Student: The starting design is an antibody Fv against a phage associated protein.

Target: MRSIWDSPDGWFENGNLEITIRPRKSKRSVEQNRRLWFLYREISEKVFIDGRRFSQDVWHEFLKRKFIGCIEMPNGQLMGISTTKLSVREMSEYQEKIISWASMEHGVLWD

Starting design: VH: EVQLVQSGAEVKKPGESLKISCKGSGYDFVVYTVGWVRQMPGKGLEWMGYILVFFGLIRYSEKFKVQVTISADKSISTAYLQWSSLKASDTAMYYCARGGGMNLLRSPLDVWGQGTLVTVSS VL: DIVMTQTPLSLSVTPGQPASISCRSSQSLLDSNGKTYLHWYLQKPGQSPQLLIYEASNRFSGVPDRFSGSGSGTDFTLKISRVEAEDVGVYYCMQTLQRPYTFGQGTKVEIK

How does it sit, numbering each chain sequentially?

Tutor: Heavy-chain Val31, Phe54, Phe55 and Leu104 surround Phe62 on a target helix. Salt bridges flank this cluster: heavy-chain Asp28 pairs with target Arg65, and heavy-chain Arg59 and light-chain Arg99 with target Asp50. The structures and all effects on binding are computed predictions, not measurements.

Student: What does the first step do, with methionine in place of heavy-chain Phe54 and aspartate in place of heavy-chain Phe55?

Tutor: It ranks far worse than the start, which remains our reference, the best design so far. The first ring lies against target Val58, Glu61 and Phe62, the second against target Phe54, Trp59 and Phe62. The variant cannot be placed reliably. Burying a charge there is plausibly costly, but the edits are not separated.

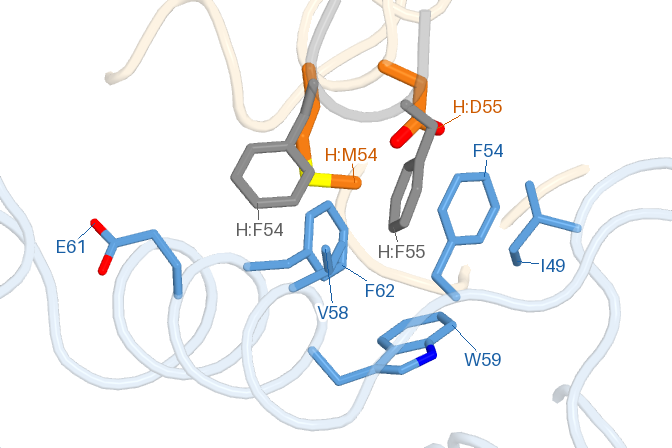
Heavy-chain Met54 and Asp55 overlaid on the reference pose near target Val58, Trp59 and Phe62, with old side chains gray, new ones orange and target residues blue. Throughout, dashed lines are the polar contacts of just the one model drawn; the text follows the consensus of the predictions, so the two can differ.

Student: And isoleucine in place of heavy-chain Val31, with proline in place of heavy-chain Gly56?

Tutor: The calculation strongly disfavors the pair. The valine touches target Phe62, Arg65 and Lys66, while the glycine has no lasting contact. Proline restricts the backbone and might distort its loop, though there is no trustworthy pose to check.

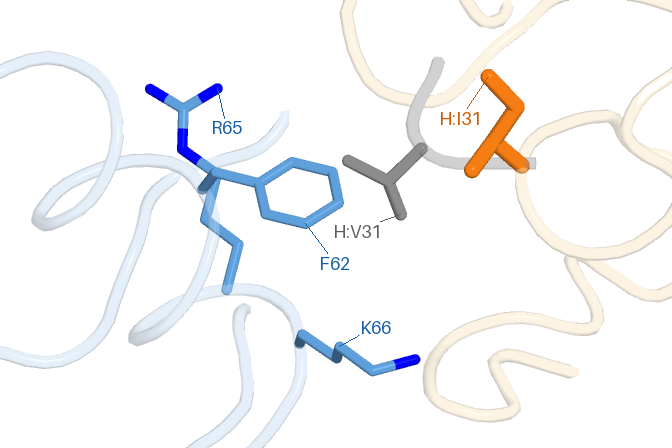
Isoleucine in place of heavy-chain Val31, with target Phe62, Arg65 and Lys66.

Student: What about arginine in place of heavy-chain Leu104?

Tutor: The modelled interaction gets much weaker. Leucine rests against target Ile49 and Phe62, a nonpolar surface that probably suits a charge poorly. Where the arginine ends up is uncertain.

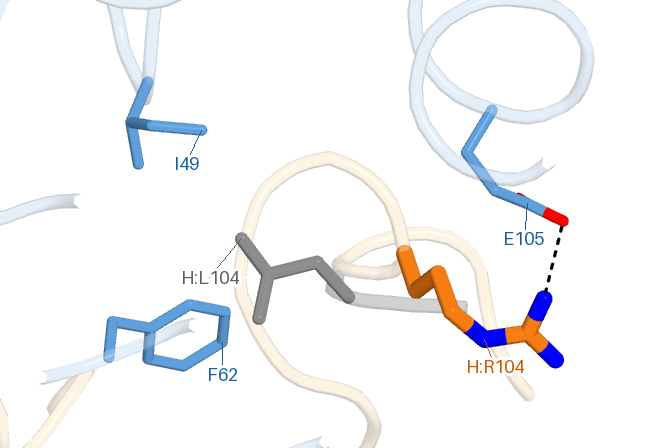
Arginine in place of heavy-chain Leu104, with target Ile49, Phe62 and Glu105.

Student: Tryptophan in place of heavy-chain Asp28?

Tutor: That is predicted to be very damaging. Aspartate pairs with target Arg65 and fits against target Cys70 and Leu78. A bulky neutral ring cannot form that salt bridge, a likely cause, although no dependable pose emerges.

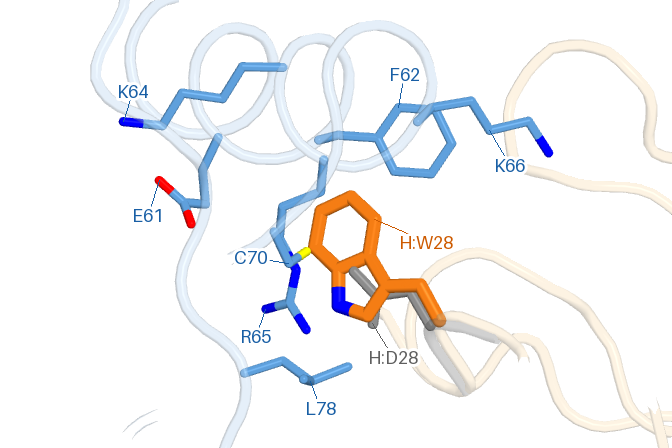
Heavy-chain Trp28 overlaid on the reference pose near target Arg65, Cys70 and Leu78.

Student: What if isoleucine goes in place of heavy-chain Val31 alone?

Tutor: It ranks far better and becomes the reference. Isoleucine meets the same target Phe62, Arg65 and Lys66, and its extra carbon may fill the space more snugly. Backbone hydrogen bonding to target Lys66 shifts from heavy-chain positions 31 and 100 to heavy-chain Gly101, while heavy-chain Met102 gains a backbone bond to target Trp101 and contact with target Glu105. This points to proline as the problem in the earlier pair.

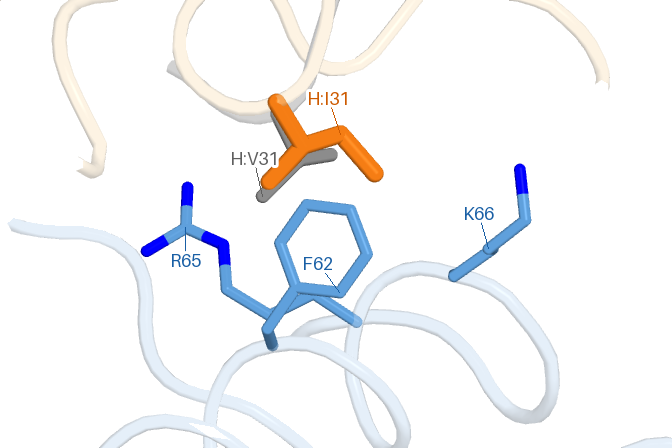
Isoleucine in place of heavy-chain Val31, beside target Phe62, Arg65 and Lys66.

Student: Next, isoleucine in place of heavy-chain Leu57 and serine in place of heavy-chain Asn103?

Tutor: This step is favored by the calculation, and both edits carry forward. Heavy-chain residue 57 moves from target Ile49 to Asp50, and heavy-chain Phe55 picks up target Ile49. Serine hydrogen-bonds to target Glu105, whose backbone the asparagine reaches in the previous reference. Either edit could account for the gain.

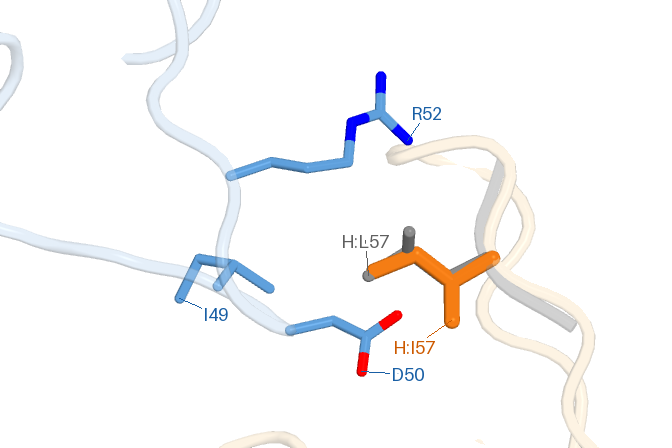
Isoleucine in place of heavy-chain Leu57, with target Ile49, Asp50 and Arg52.

Student: How does valine fare in place of heavy-chain Leu105?

Tutor: It ranks about the same, so the reference keeps leucine. The shorter valine still reaches target Ile49 but loses Asp50. Heavy-chain Ile57 also leaves that aspartate, while heavy-chain Tyr50 gains a hydrogen bond to it, perhaps compensating.

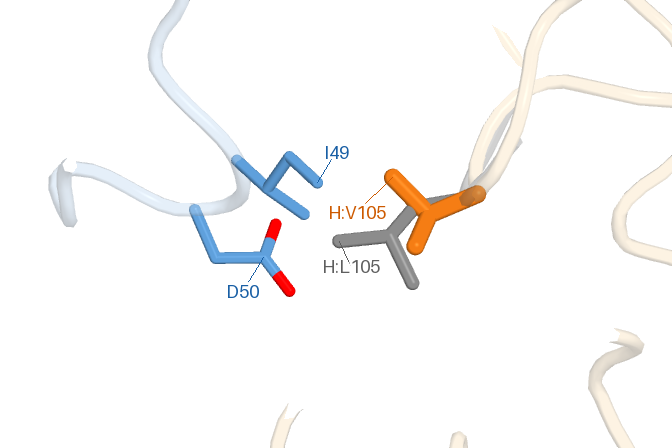
Valine in place of heavy-chain Leu105, with target Ile49 and Asp50.

Student: And phenylalanine in place of heavy-chain Leu52, with histidine in place of light-chain Tyr101?

Tutor: The modelled interaction gets stronger, and both join the reference. Leucine has no persistent target contact, whereas the new phenyl ring reaches target Phe62. Light-chain position 101 makes no stable contact either way. Added aromatic packing is the visible explanation, but an indirect contribution from histidine remains possible.

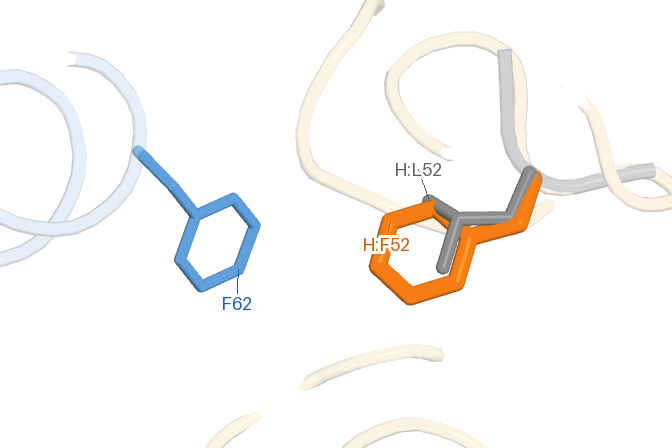
Phenylalanine in place of heavy-chain Leu52, with target Phe62.

Student: Leucine in place of heavy-chain Phe55?

Tutor: That ranks worse. The ring spans target Ile49, Phe54, Val58, Trp59 and Phe62. Leucine keeps the target's loop residues, Ile49 and Phe54, but loses the helix, suggesting that reach matters here as well as hydrophobicity.

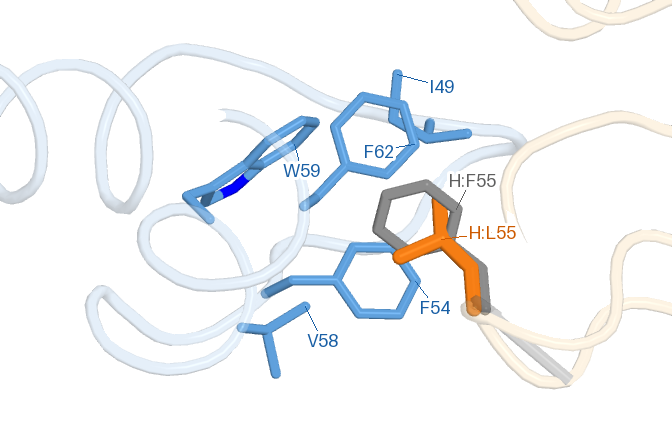
Leucine in place of heavy-chain Phe55, with target Ile49, Phe54, Val58, Trp59 and Phe62.

Student: What happens with aspartate in place of heavy-chain Met102?

Tutor: It is predicted to be tolerated, without gain, and is not kept. Contact with target Phe67 gives way to a salt bridge with target Lys66, and the backbone bond to target Trp101 survives. However, the new charge sits near the like charge of target Glu105, and heavy-chain Gly101 loses its bond to the lysine. These effects may cancel.

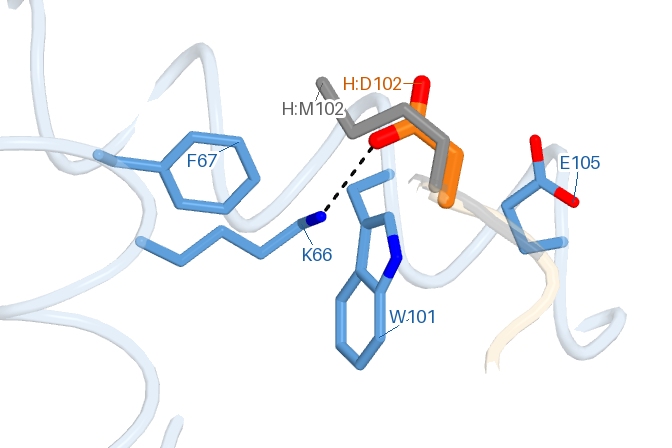
Aspartate in place of heavy-chain Met102, with target Lys66, Phe67, Trp101 and Glu105.

Student: Leucine in place of heavy-chain Asp28, together with phenylalanine in place of light-chain Asn33?

Tutor: The pair is far inferior by the score. Leucine still touches target Arg65, Cys70 and Leu78, but the salt bridge is gone. Phenylalanine trades a hydrogen bond to the backbone of target Glu105 for contact with target His106 and Gly107. Either lost polar link could matter.

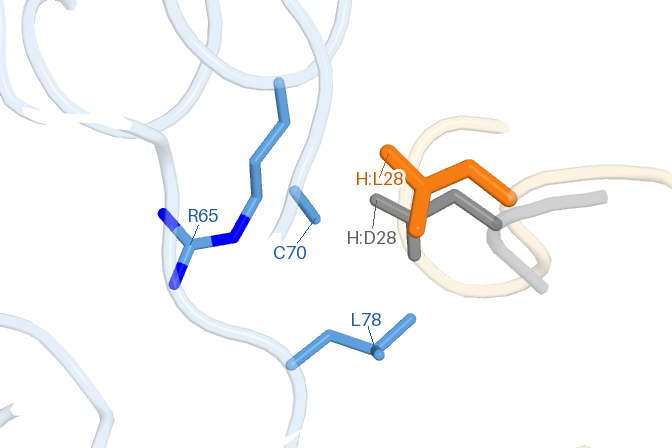
Leucine in place of heavy-chain Asp28, with target Arg65, Cys70 and Leu78.

Student: How does arginine in place of heavy-chain Leu104 do on the current reference?

Tutor: Again it ranks far worse. Leucine now nestles among target Ile49, Phe62 and Trp101, and arginine abandons them to pair with target Glu105. Heavy-chain Gly101 also loses its hydrogen bond. The new salt bridge apparently cannot repay the lost nonpolar packing.

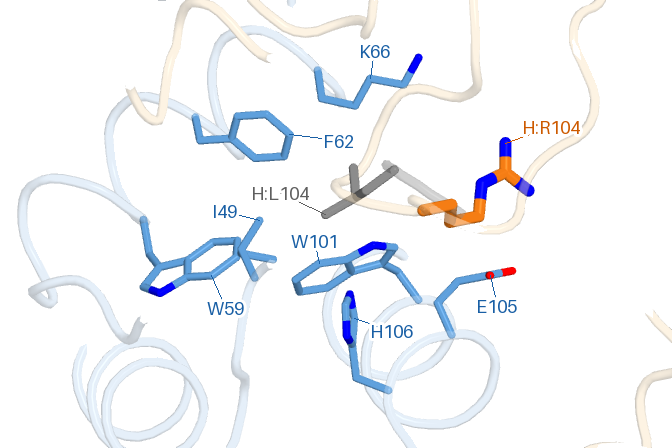
Arginine in place of heavy-chain Leu104, with target Ile49, Phe62, Trp101 and Glu105.

Student: Asparagine in place of heavy-chain Phe54?

Tutor: The modelled interaction becomes much weaker. Asparagine retains target Phe62 but loses target Val58 and Glu61. A small polar side chain probably cannot cover this helix face as the ring does.

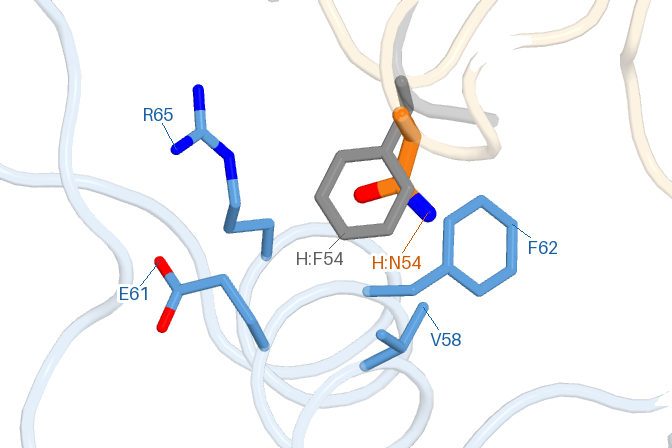
Asparagine in place of heavy-chain Phe54, with target Val58, Glu61 and Phe62.

Student: And isoleucine in place of light-chain Asn33?

Tutor: The ranking hardly moves, and the reference stands. Isoleucine gives up the hydrogen bond and lies along target Glu105, His106 and Gly107. That bond seems dispensable, which casts suspicion on heavy-chain Leu28 in the earlier pair, though phenylalanine here is not examined alone.

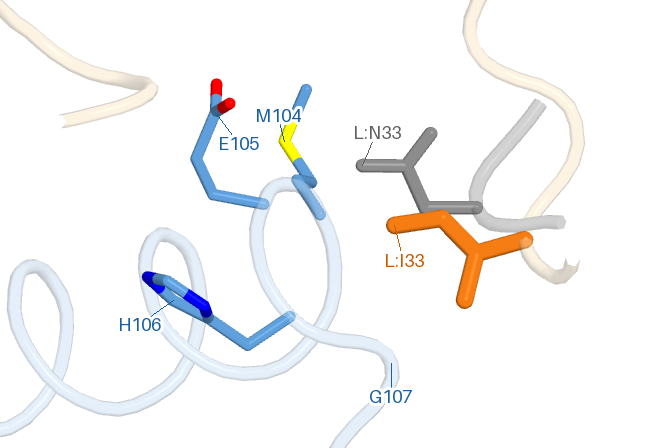
Isoleucine in place of light-chain Asn33, with target Glu105, His106 and Gly107.

Student: Phenylalanine in place of light-chain Tyr37?

Tutor: The calculation is indifferent, so tyrosine stays. It only grazes target Glu105, and phenylalanine makes no consistent contact, so the hydroxyl appears to contribute little.

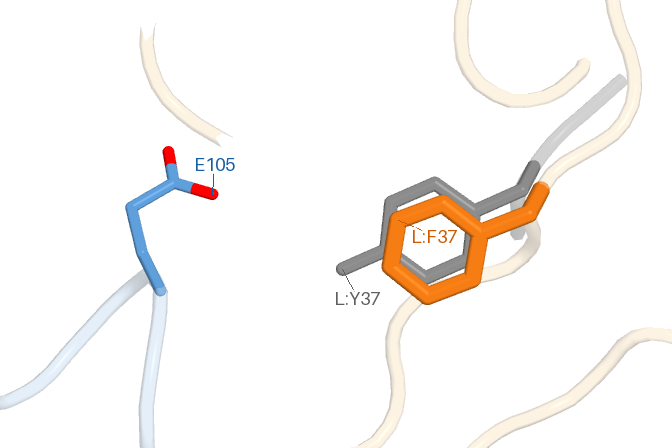
Phenylalanine in place of light-chain Tyr37, with target Glu105.

Student: What about tyrosine in place of heavy-chain Arg59 and tryptophan in place of heavy-chain Gly101?

Tutor: This step is disfavored by the calculation. The arginine's salt bridge to target Asp50 and the glycine's backbone bond to target Lys66 both vanish, and neither new ring settles against the target. The cost cannot be assigned to one edit.

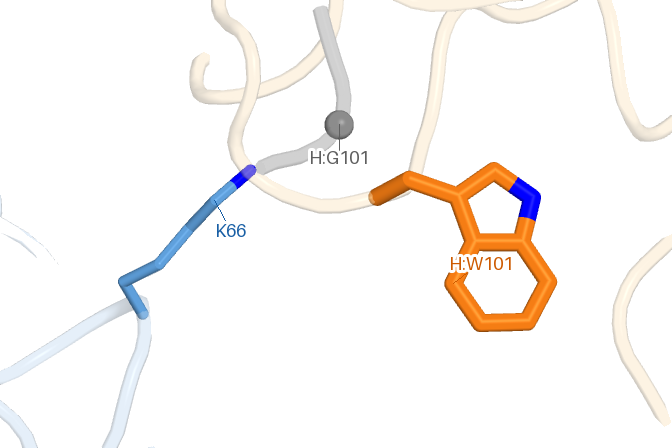
Tryptophan in place of heavy-chain Gly101, with target Lys66.

Student: Glutamine in place of heavy-chain Met102?

Tutor: It ranks about level with the reference and is not adopted. Glutamine touches target Glu105 instead of Phe67 and keeps the backbone bond to target Trp101. As with aspartate, the backbone seems to matter more than the side chain.

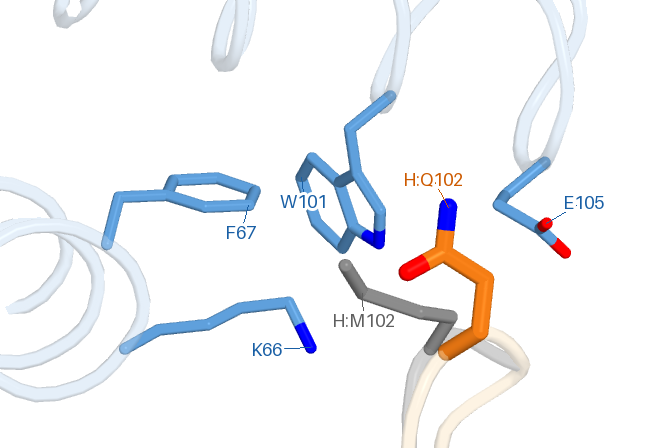
Glutamine in place of heavy-chain Met102, with target Phe67, Trp101 and Glu105.

Student: Which design ranks best overall?

Tutor: The one with heavy-chain Ile31, Phe52, Ile57 and Ser103 and light-chain His101. It ranks far better than the start, and its interface is confidently predicted.

Final design: VH: EVQLVQSGAEVKKPGESLKISCKGSGYDFVIYTVGWVRQMPGKGLEWMGYIFVFFGIIRYSEKFKVQVTISADKSISTAYLQWSSLKASDTAMYYCARGGGMSLLRSPLDVWGQGTLVTVSS VL: DIVMTQTPLSLSVTPGQPASISCRSSQSLLDSNGKTYLHWYLQKPGQSPQLLIYEASNRFSGVPDRFSGSGSGTDFTLKISRVEAEDVGVYYCMQTLQRPHTFGQGTKVEIK

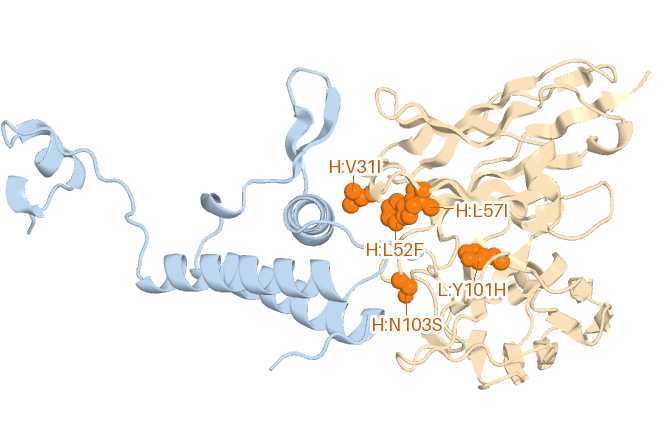
The whole final complex, target pale blue and binder pale orange, with side chains that differ from the start as orange spheres.

Student: So what does this target want from a binder?

Tutor: The predictions favor close nonpolar cover around target Phe62: isoleucine at heavy-chain 31, phenylalanine at 54, 55 and probably 52, and leucine at 104. Around that core, they favor heavy-chain Asp28 facing target Arg65 and, less certainly, heavy-chain Arg59 facing target Asp50 and heavy-chain Gly101 beside target Lys66. Heavy-chain 102 and 105 and light-chain 33 and 37 allow some variation. The predictions argue against charged or smaller side chains in the core, losing the acid at heavy-chain 28, and proline at heavy-chain 56.